Biochemist: The target is a hemerythrin-like metal-binding protein from Thiocapsa.

Target sequence: MTQFVEWSAALSVGIDEIDAQHQALIDLINEVQDAVVGGVARERQLDALGRLAEYTKIHFAVEESLMRIFGYPDYERHKMQHEGLVRNMLEVQRRLALEQEAPIDEGLMRHLKHWLLDHILQSDQDYSRFFLAAGALSRHQKPSWSTRMWDHLYFCGSKCWS

Starting nanobody, numbered sequentially along the chain: EVQLVESGGGVVQPGGSLRLSCAASGFSYPPSIEYWYRQAAGIERELIASIGFWDTTAYVDSVKGRFTISRDNSENTMYLQMNSLRAEDTGLYYCTAIEFDDDEDGGYTRTQYWGQGTLVTVSS

Computed backbone of the complex, before any changes:
């Protein structure tokens, strides 16, 4: 079965830790799609969507922290795109929770897919080029900076967000 | 053939309002993501507002609370309501839309369409 979203070199931003997070997002949206097309119980479909939404918020928090730390000049635009995507995911969850007959249909899944891909293809390439050009990160960054950022987020992960 | 046509630009005094329209045609289905950009003379285009599926919106800080993006899918038209206009809002305003063309094999093509722009001048 063909994956709903396929990882490819075209999606790479050239920073291993960020690429890994983007791959995890892709895995999560594929999980939502698989639940929908597999006809699993609606509650399980909503759980998969909830996990996608939660990881997206964590990932965006990491990116925004890096942008502030390294002084990315287009931070406001990038944050705006993050806010738009998160608001859309939350609205999808809200409507599906309130309207039991509202399906997670092909059109909705295409919109979620395209919003994620537009973010990766457009905005994340821009900040990655800035970080690499400024010498703040290497193309294959060893994880020392990411270890400090992930250790902070890991200690505060999903348990801190409740 | 896909076309985006902006309208509603003009000259207005500081503190005034304008409503821009972006009429779309030629899409096989509604675009997944639509944006407004603006360009002042001598600088790069800047993204100012977005509208997505189910009309969820986002704005850059410089226009929050003053500008409102909206959409009427039955008329394939996006709007930008601009209130409390300032001299720094002067520029050429473009609408843009992103279309993805998914392949049967799981591949895809991203195409971004642009209008020709409508000029907004805020002067006393």
């Amino acid at each position: 079965m063909t994956q709903f979203v396929e990882w490819s070199a075209a999606l790479s931003v050239g920073i291993d830790e960020i690429d890994a997070q983007h791959q995890a997002l892709i895995d999560l949206i594929n999980e939502v799609q698989d639940a929908v097309v597999g006809g699993v119980a609606r509650e399980r479909q909503l759980d998969a969507l909830g996990r996608l939404a939660e990881y997206t918020k964590i990932h965006f928090a990491v990116e925004e922290s890096l942008m502030r730390i390294f002084g990315y000049p287009d931070y406001e635009r990038h944050k705006m795109q993050h806010e738009g995507l998160v608001r859309n995911m939350l609205e999808v969850q809200r409507r599906l929770a309130l309207e039991q007959e509202a399906p997670i249909d092909e059109g909705l899944m295409r919109h979620l897919k395209h919003w994620l891909l537009d973010h990766i293809l457009q905005s994340d390439q821009d900040y990655s080029r800035f970080f690499l050009a400024a010498g703040a990160l290497s193309r294959h960054q060893k994880p020392s900076w990411s270890t400090r950022m992930w250790d902070h987020l890991y200690f505060c992960g999903s348990k801190c967000w409740s | 053939e896909v076309q985006l046509v902006e309208s509603g630009g003009g000259v207005v005094q500081p503190g005034g309002s304008l409503r821009l329209s972006c009429a779309a045609s030629g899409f096989s289905y509604p675009p997944s993501i639509e944006y407004w950009y603006r360009q002042a003379a001598g600088i790069e285009r800047e993204l100012i507002a977005s509208i997505g599926f189910w009309d969820t919106t986002a704005y850059v800080d410089s226009v929050k609370g003053r500008f409102t993006i909206s959409r009427d899918n039955s008329e394939n038209t996006m709007y930008l309501q601009m209130n409390s206009l300032r001299a720094e809002d002067t520029g050429l305003y473009y609408c843009t839309a992103i279309e993805f063309d998914d392949d049967e094999d799981g591949g895809y093509t991203r195409t971004q369409y642009w209008g020709q722009g409508t000029l907004v001048t805020v002067s006393s």

Structural biologist: All structures and binding outcomes here are computed predictions, not measurements.

Biochemist: The first step is Y59F/D102N. Binder Tyr59 grazes target Met80, while binder Asp102 forms salt bridges with target Arg110 and Lys113 and a hydrogen bond to His114. What happens?

Structural biologist: The pair is predicted to be neutral, so the parent sequence stays. Phe59 still grazes Met80, and Asn102 only brushes Lys113. The salt bridges seem dispensable, perhaps because water competes for these charges.

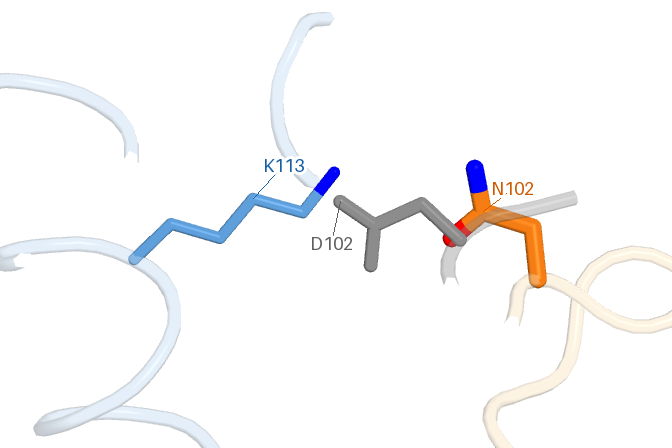
D102N beside target Lys113, with the old binder overlaid on the new pose, the old side chain gray, the new one orange and the target blue. The close-ups each come from a single predicted structure, whose polar contacts are dashed; the discussion ignores those that don't recur across predictions.

Biochemist: Binder Phe53 rests against target Leu108 and His111, and its backbone hydrogen-bonds to Asn88. What about F53Y?

Structural biologist: It is predicted to be harmless, but is not kept. Tyr53 retains those contacts, reaches target Gly107 and hydrogen-bonds to the Leu108 backbone. That bond may merely repay the cost of taking the hydroxyl out of water.

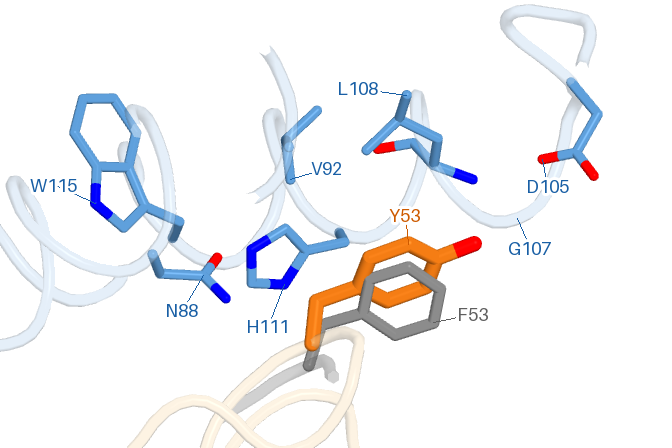
F53Y among target Asn88, Gly107, Leu108 and His111.

Biochemist: And T57S/I98W? The backbone of binder Thr57 hydrogen-bonds to target Arg87, and binder Ile98 just reaches target Asp118.

Structural biologist: This step is predicted to be harmful and is dropped. No reliable binding pose emerges. Tryptophan may be too bulky here, but either substitution could be responsible.

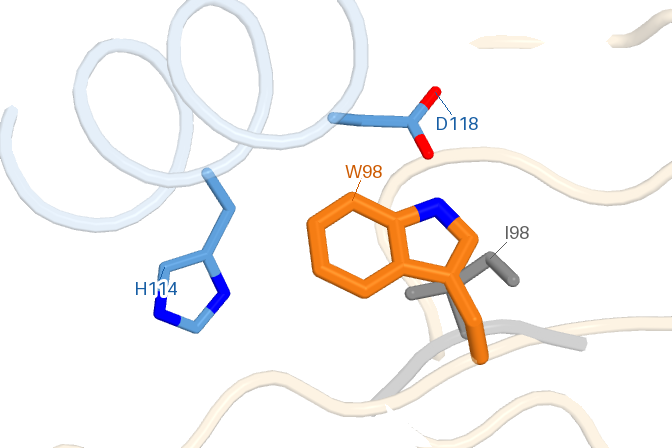
I98W with target His114 and Asp118.

Biochemist: T57H/Q112L replaces the same threonine along with binder Gln112, which has no lasting target contact. How does it fare?

Structural biologist: It is predicted to be deleterious, so the parent sequence stands. His57 keeps the backbone bond to target Arg87, and Leu112 finds no steady partner. The contacts do not explain the loss.

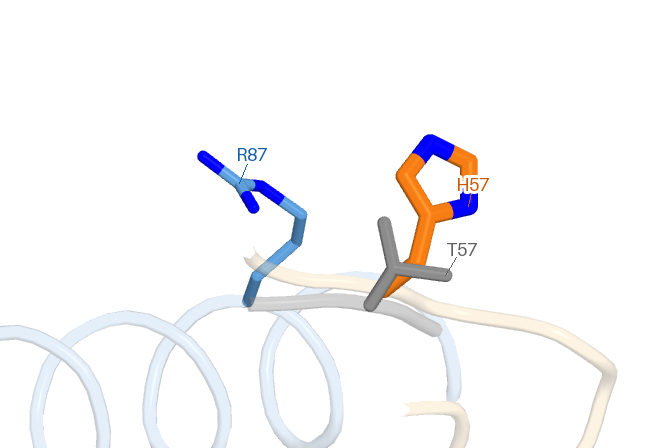
T57H beside target Arg87.

Biochemist: Binder Tyr29 lies against target Arg110. What does Y29F do?

Structural biologist: The substitution is predicted to be neutral and is not adopted. Phe29 lies against the same arginine, suggesting that this contact has no need of the hydroxyl.

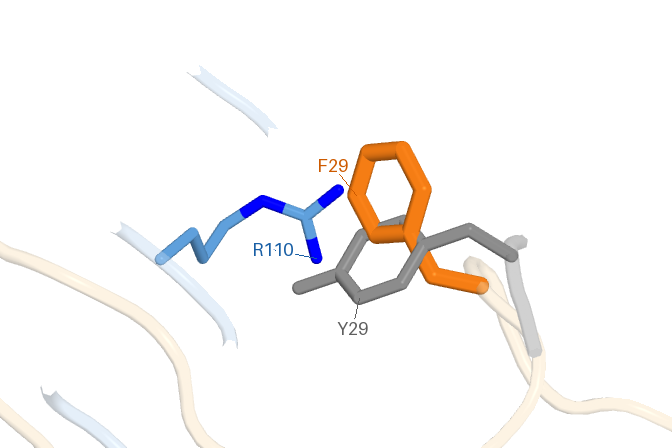
Y29F beside target Arg110.

Biochemist: How about I98S/G107D, both in CDR3? Binder Ile98 skims target Asp118, and binder Gly107 makes no persistent contact.

Structural biologist: Together they are predicted to be beneficial, and both enter the parent sequence. Ser98 still only skims Asp118, and Asp107 has no steady partner. Elsewhere, binder Phe53 gains target Val92, and binder Tyr108 gains target Leu11 and Lys113. The loop may settle differently, though neither substitution can be credited alone.

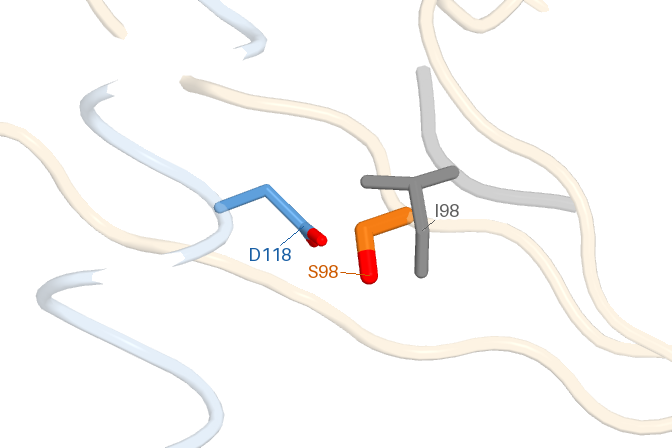
I98S near target Asp118.

Biochemist: Binder Pro31, in CDR1, has only a glancing contact with target His111. What comes of P31F?

Structural biologist: It is predicted to be very harmful and is discarded. The binder can no longer be placed with confidence. Proline restricts the backbone, so it may hold a loop shape that a large aromatic residue disrupts.

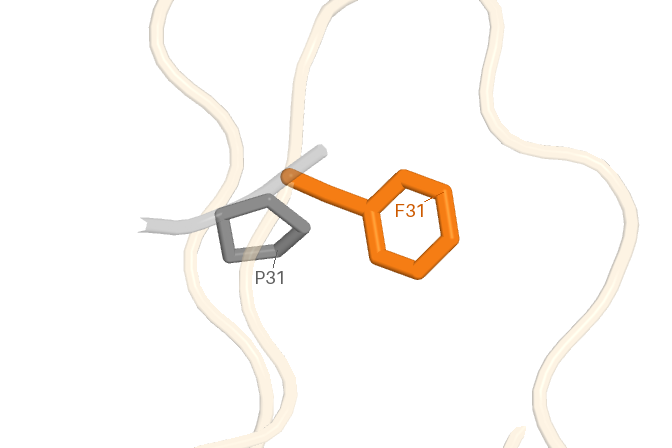
P31F, with no target residue near enough to draw.

Biochemist: What if S98G removes the binder side chain that skims target Asp118?

Structural biologist: That is predicted to be deleterious, so Ser98 stays. Gly98 has no stable contact, and the binder loses packing from Phe53 to target Val92, from Tyr108 to target Lys113, and from its own Arg110 to target Leu121. Glycine may leave the loop too flexible.

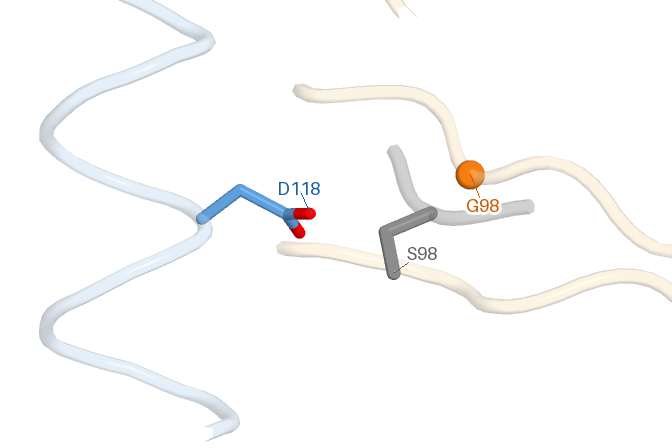
S98G near target Asp118.

Biochemist: And S32P/S98T? Binder Ser32 now packs against target His111 and hydrogen-bonds to it, while Ser98 has its light contact with target Asp118.

Structural biologist: The combination is predicted to be strongly deleterious and is rejected. Pro32 only brushes target His111 and His114, Thr98 still skims Asp118, and some packing is lost elsewhere. Proline cannot donate a hydrogen bond and may distort CDR1, although the threonine could share the blame.

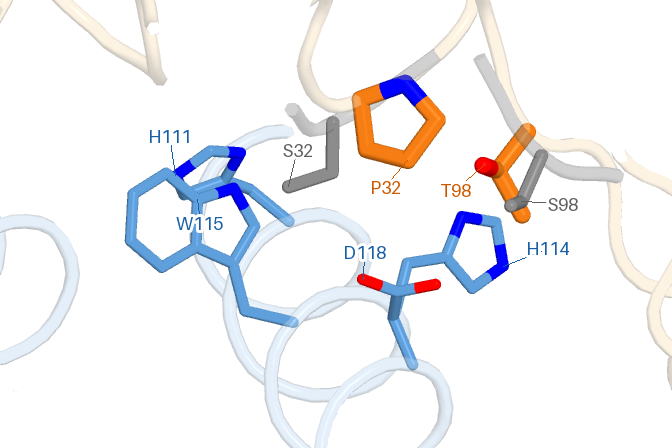
S32P/S98T with target His111, His114, Trp115 and Asp118.

Biochemist: Binder Tyr35 hydrogen-bonds to target Asp118, and binder Phe100 covers target His114, Leu117 and Asp118. What does Y35H/F100S give?

Structural biologist: A variant that is not kept, because the change is predicted to be very harmful. There is no trustworthy pose to inspect. Serine probably leaves Phe100's patch uncovered, but the two effects cannot be separated.

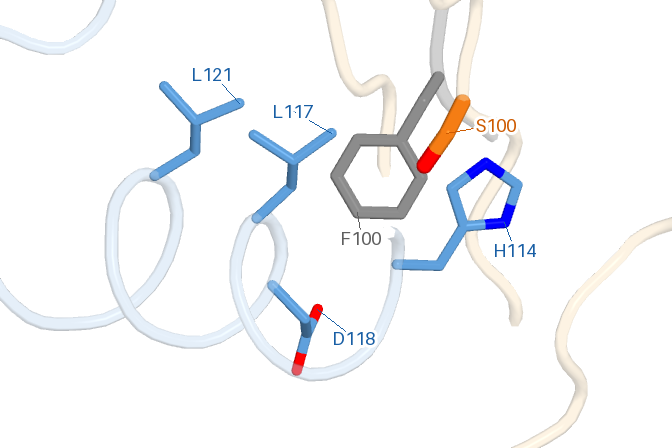
F100S overlaid on the earlier design's pose, with target His114, Leu117, Asp118 and Leu121.

Biochemist: Next is T56V/A58V, in CDR2. Binder Thr56 hydrogen-bonds to target Asn88 and packs against it and Glu91. Binder Ala58 scarcely reaches target Met80, Gly84 and Arg87. What is the result?

Structural biologist: This step is predicted to be helpful, and both valines are carried forward. Val56 sits against target Arg87, Asn88 and Glu91, and Val58 against target Met80 and Glu83. Binder Tyr37 also meets target Arg77. Fuller nonpolar packing along this helix plausibly outweighs the hydrogen bonds lost from binder Thr56 and Tyr35, though each valine's share is unknown.

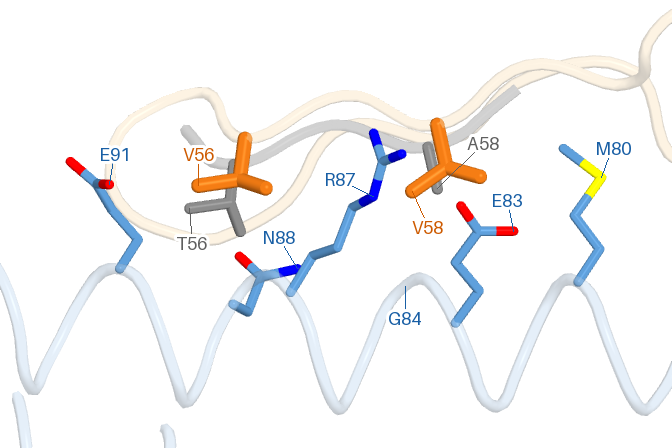
T56V/A58V with target Met80, Glu83, Arg87, Asn88 and Glu91.

Biochemist: What about F53Y/F100V? Binder Phe53 now packs against target Val92, Leu108, His111 and Trp115, and binder Phe100 against target His114, Leu117, Asp118 and Leu121.

Structural biologist: The pair is predicted to be harmless, leaving the parent sequence as it is. Tyr53 adds hydrogen bonds to target Asp105 and the Leu108 backbone but loses Trp115. Val100 touches the same residues as Phe100, so a smaller hydrophobic side chain may suffice there.

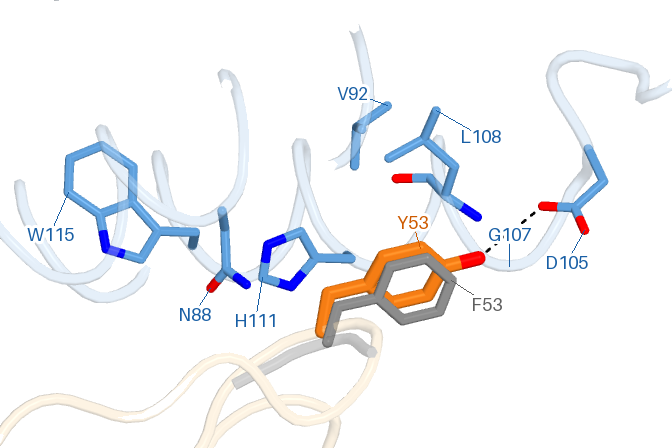
F53Y with target Val92, Asp105, Leu108, His111 and Trp115.

Biochemist: And P31F/F53Y? Binder Phe53 has those same neighbours, and binder Pro31 now has no consistent target contact.

Structural biologist: This one is predicted to be highly deleterious and is set aside. Phe31 finds no partner, and Tyr53 keeps most contacts but loses target Val92. Binder Tyr29 and Tyr37 lose their packing, and Ser32 its hydrogen bond to target His111. Given the earlier single substitutions, P31F is the likely cause, perhaps by reshaping CDR1.

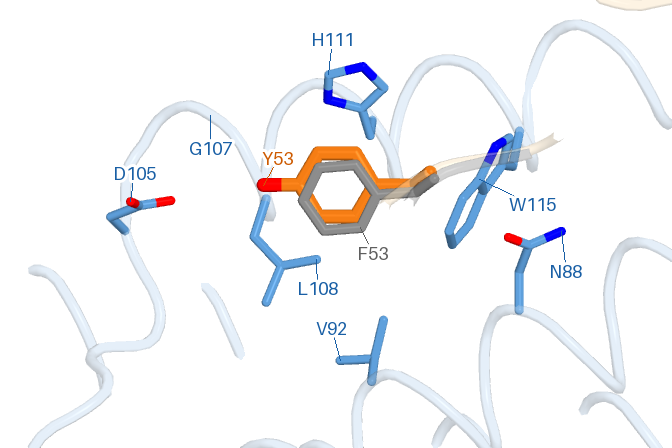
F53Y with target Asn88, Val92, Leu108, His111 and Trp115.

Biochemist: Binder Tyr35 now only grazes target Gln81 and Asp118. Binder Tyr108 lies across target Val5, Leu11, Lys113 and Leu117 and hydrogen-bonds to the Glu6 backbone. How does Y35F/Y108D do?

Structural biologist: It is predicted to be very harmful, and neither substitution is retained. Phe35 has no steady contact, while Asp108 forms a salt bridge with target Lys113 and packs only against Leu117. Binder Tyr29, Ser32 and Tyr37 again lose interactions. A charge probably suits this largely nonpolar patch poorly, though losing Tyr35's hydroxyl may also matter.

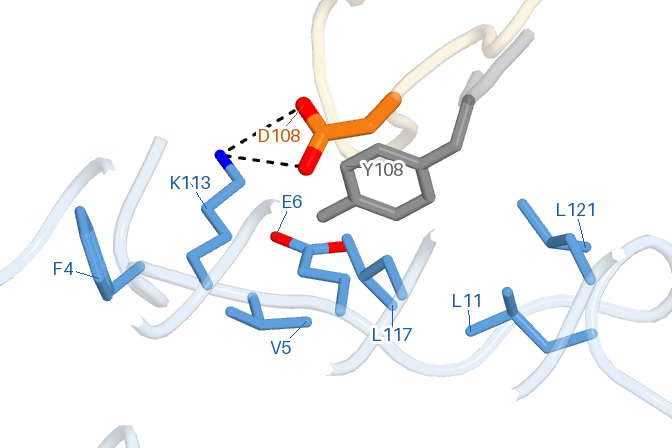
Y108D with target Val5, Glu6, Leu11, Lys113 and Leu117.

Biochemist: What does Y108P do to that same set of contacts?

Structural biologist: The substitution is predicted to be beneficial and joins the parent sequence. Pro108 keeps only target Leu11 and Leu117, but binder Asp107 now hydrogen-bonds to target Ser8 and rests on Ala10, and binder Tyr35 packs against target Gln81. Proline may preserve the useful nonpolar contact while stiffening the loop and positioning its neighbour.

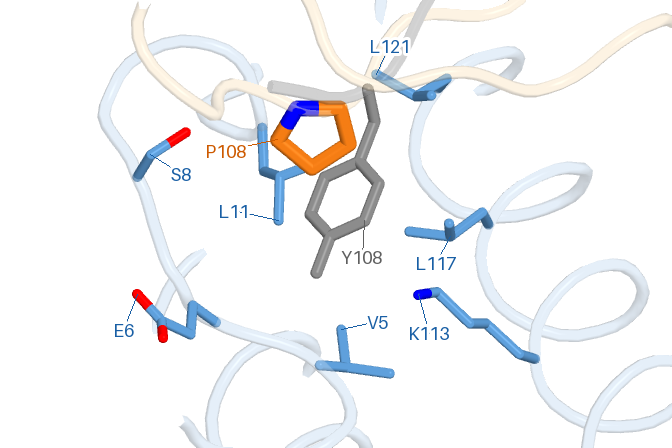
Y108P with target Ser8, Leu11, Lys113 and Leu117.

Biochemist: Which design is best overall?

Structural biologist: The one carrying T56V/A58V/I98S/G107D/Y108P. It is predicted to be far better than the starting nanobody, with a confidently modelled interface.

Final sequence: EVQLVESGGGVVQPGGSLRLSCAASGFSYPPSIEYWYRQAAGIERELIASIGFWDVTVYVDSVKGRFTISRDNSENTMYLQMNSLRAEDTGLYYCTASEFDDDEDGDPTRTQYWGQGTLVTVSS

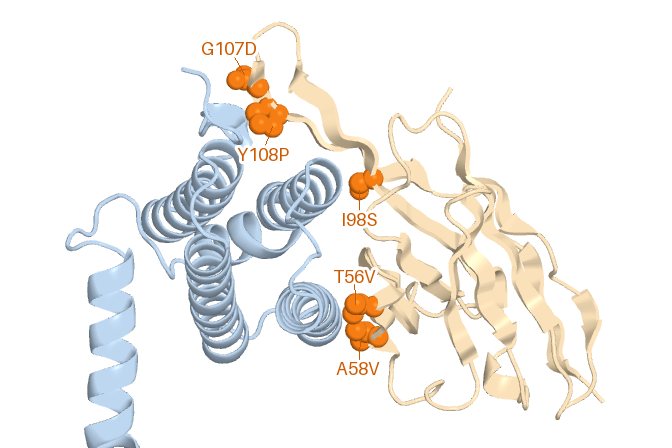
The whole final complex, with the target pale blue, the binder pale orange and the side chains that differ from the start as orange spheres.

Biochemist: So what does this target want from a binder?

Structural biologist: The predictions favor nonpolar packing along its helices. In the binder's CDR2, that means aromatics at 53 and 54 around target Val92, and valines at 56 and 58 along the stretch from target Met80 to Glu91, with backbone hydrogen bonds to target Arg87 and Asn88. Binder Tyr35, Tyr37 and Leu47 extend that surface to target Arg77 and Gln81.

In CDR3, they favor a hydrophobic residue at 100 against target Leu117, proline at 108 against target Leu11 and Leu117, and Ser98 together with Asp107. Binder Arg110 keeps a salt bridge to target Asp118, though no substitution tests it. In CDR1, they favor retaining Pro31, a ring at 29, and Ser32 bonded to target His111.

They weigh against phenylalanine at binder position 31 and glycine at 98. Less certainly, because the evidence comes from paired substitutions, they disfavor proline at 32, serine at 100, aspartate at 108, and replacing Tyr35 or Thr57. An extra hydrogen bond or salt bridge does not by itself ensure better predicted binding.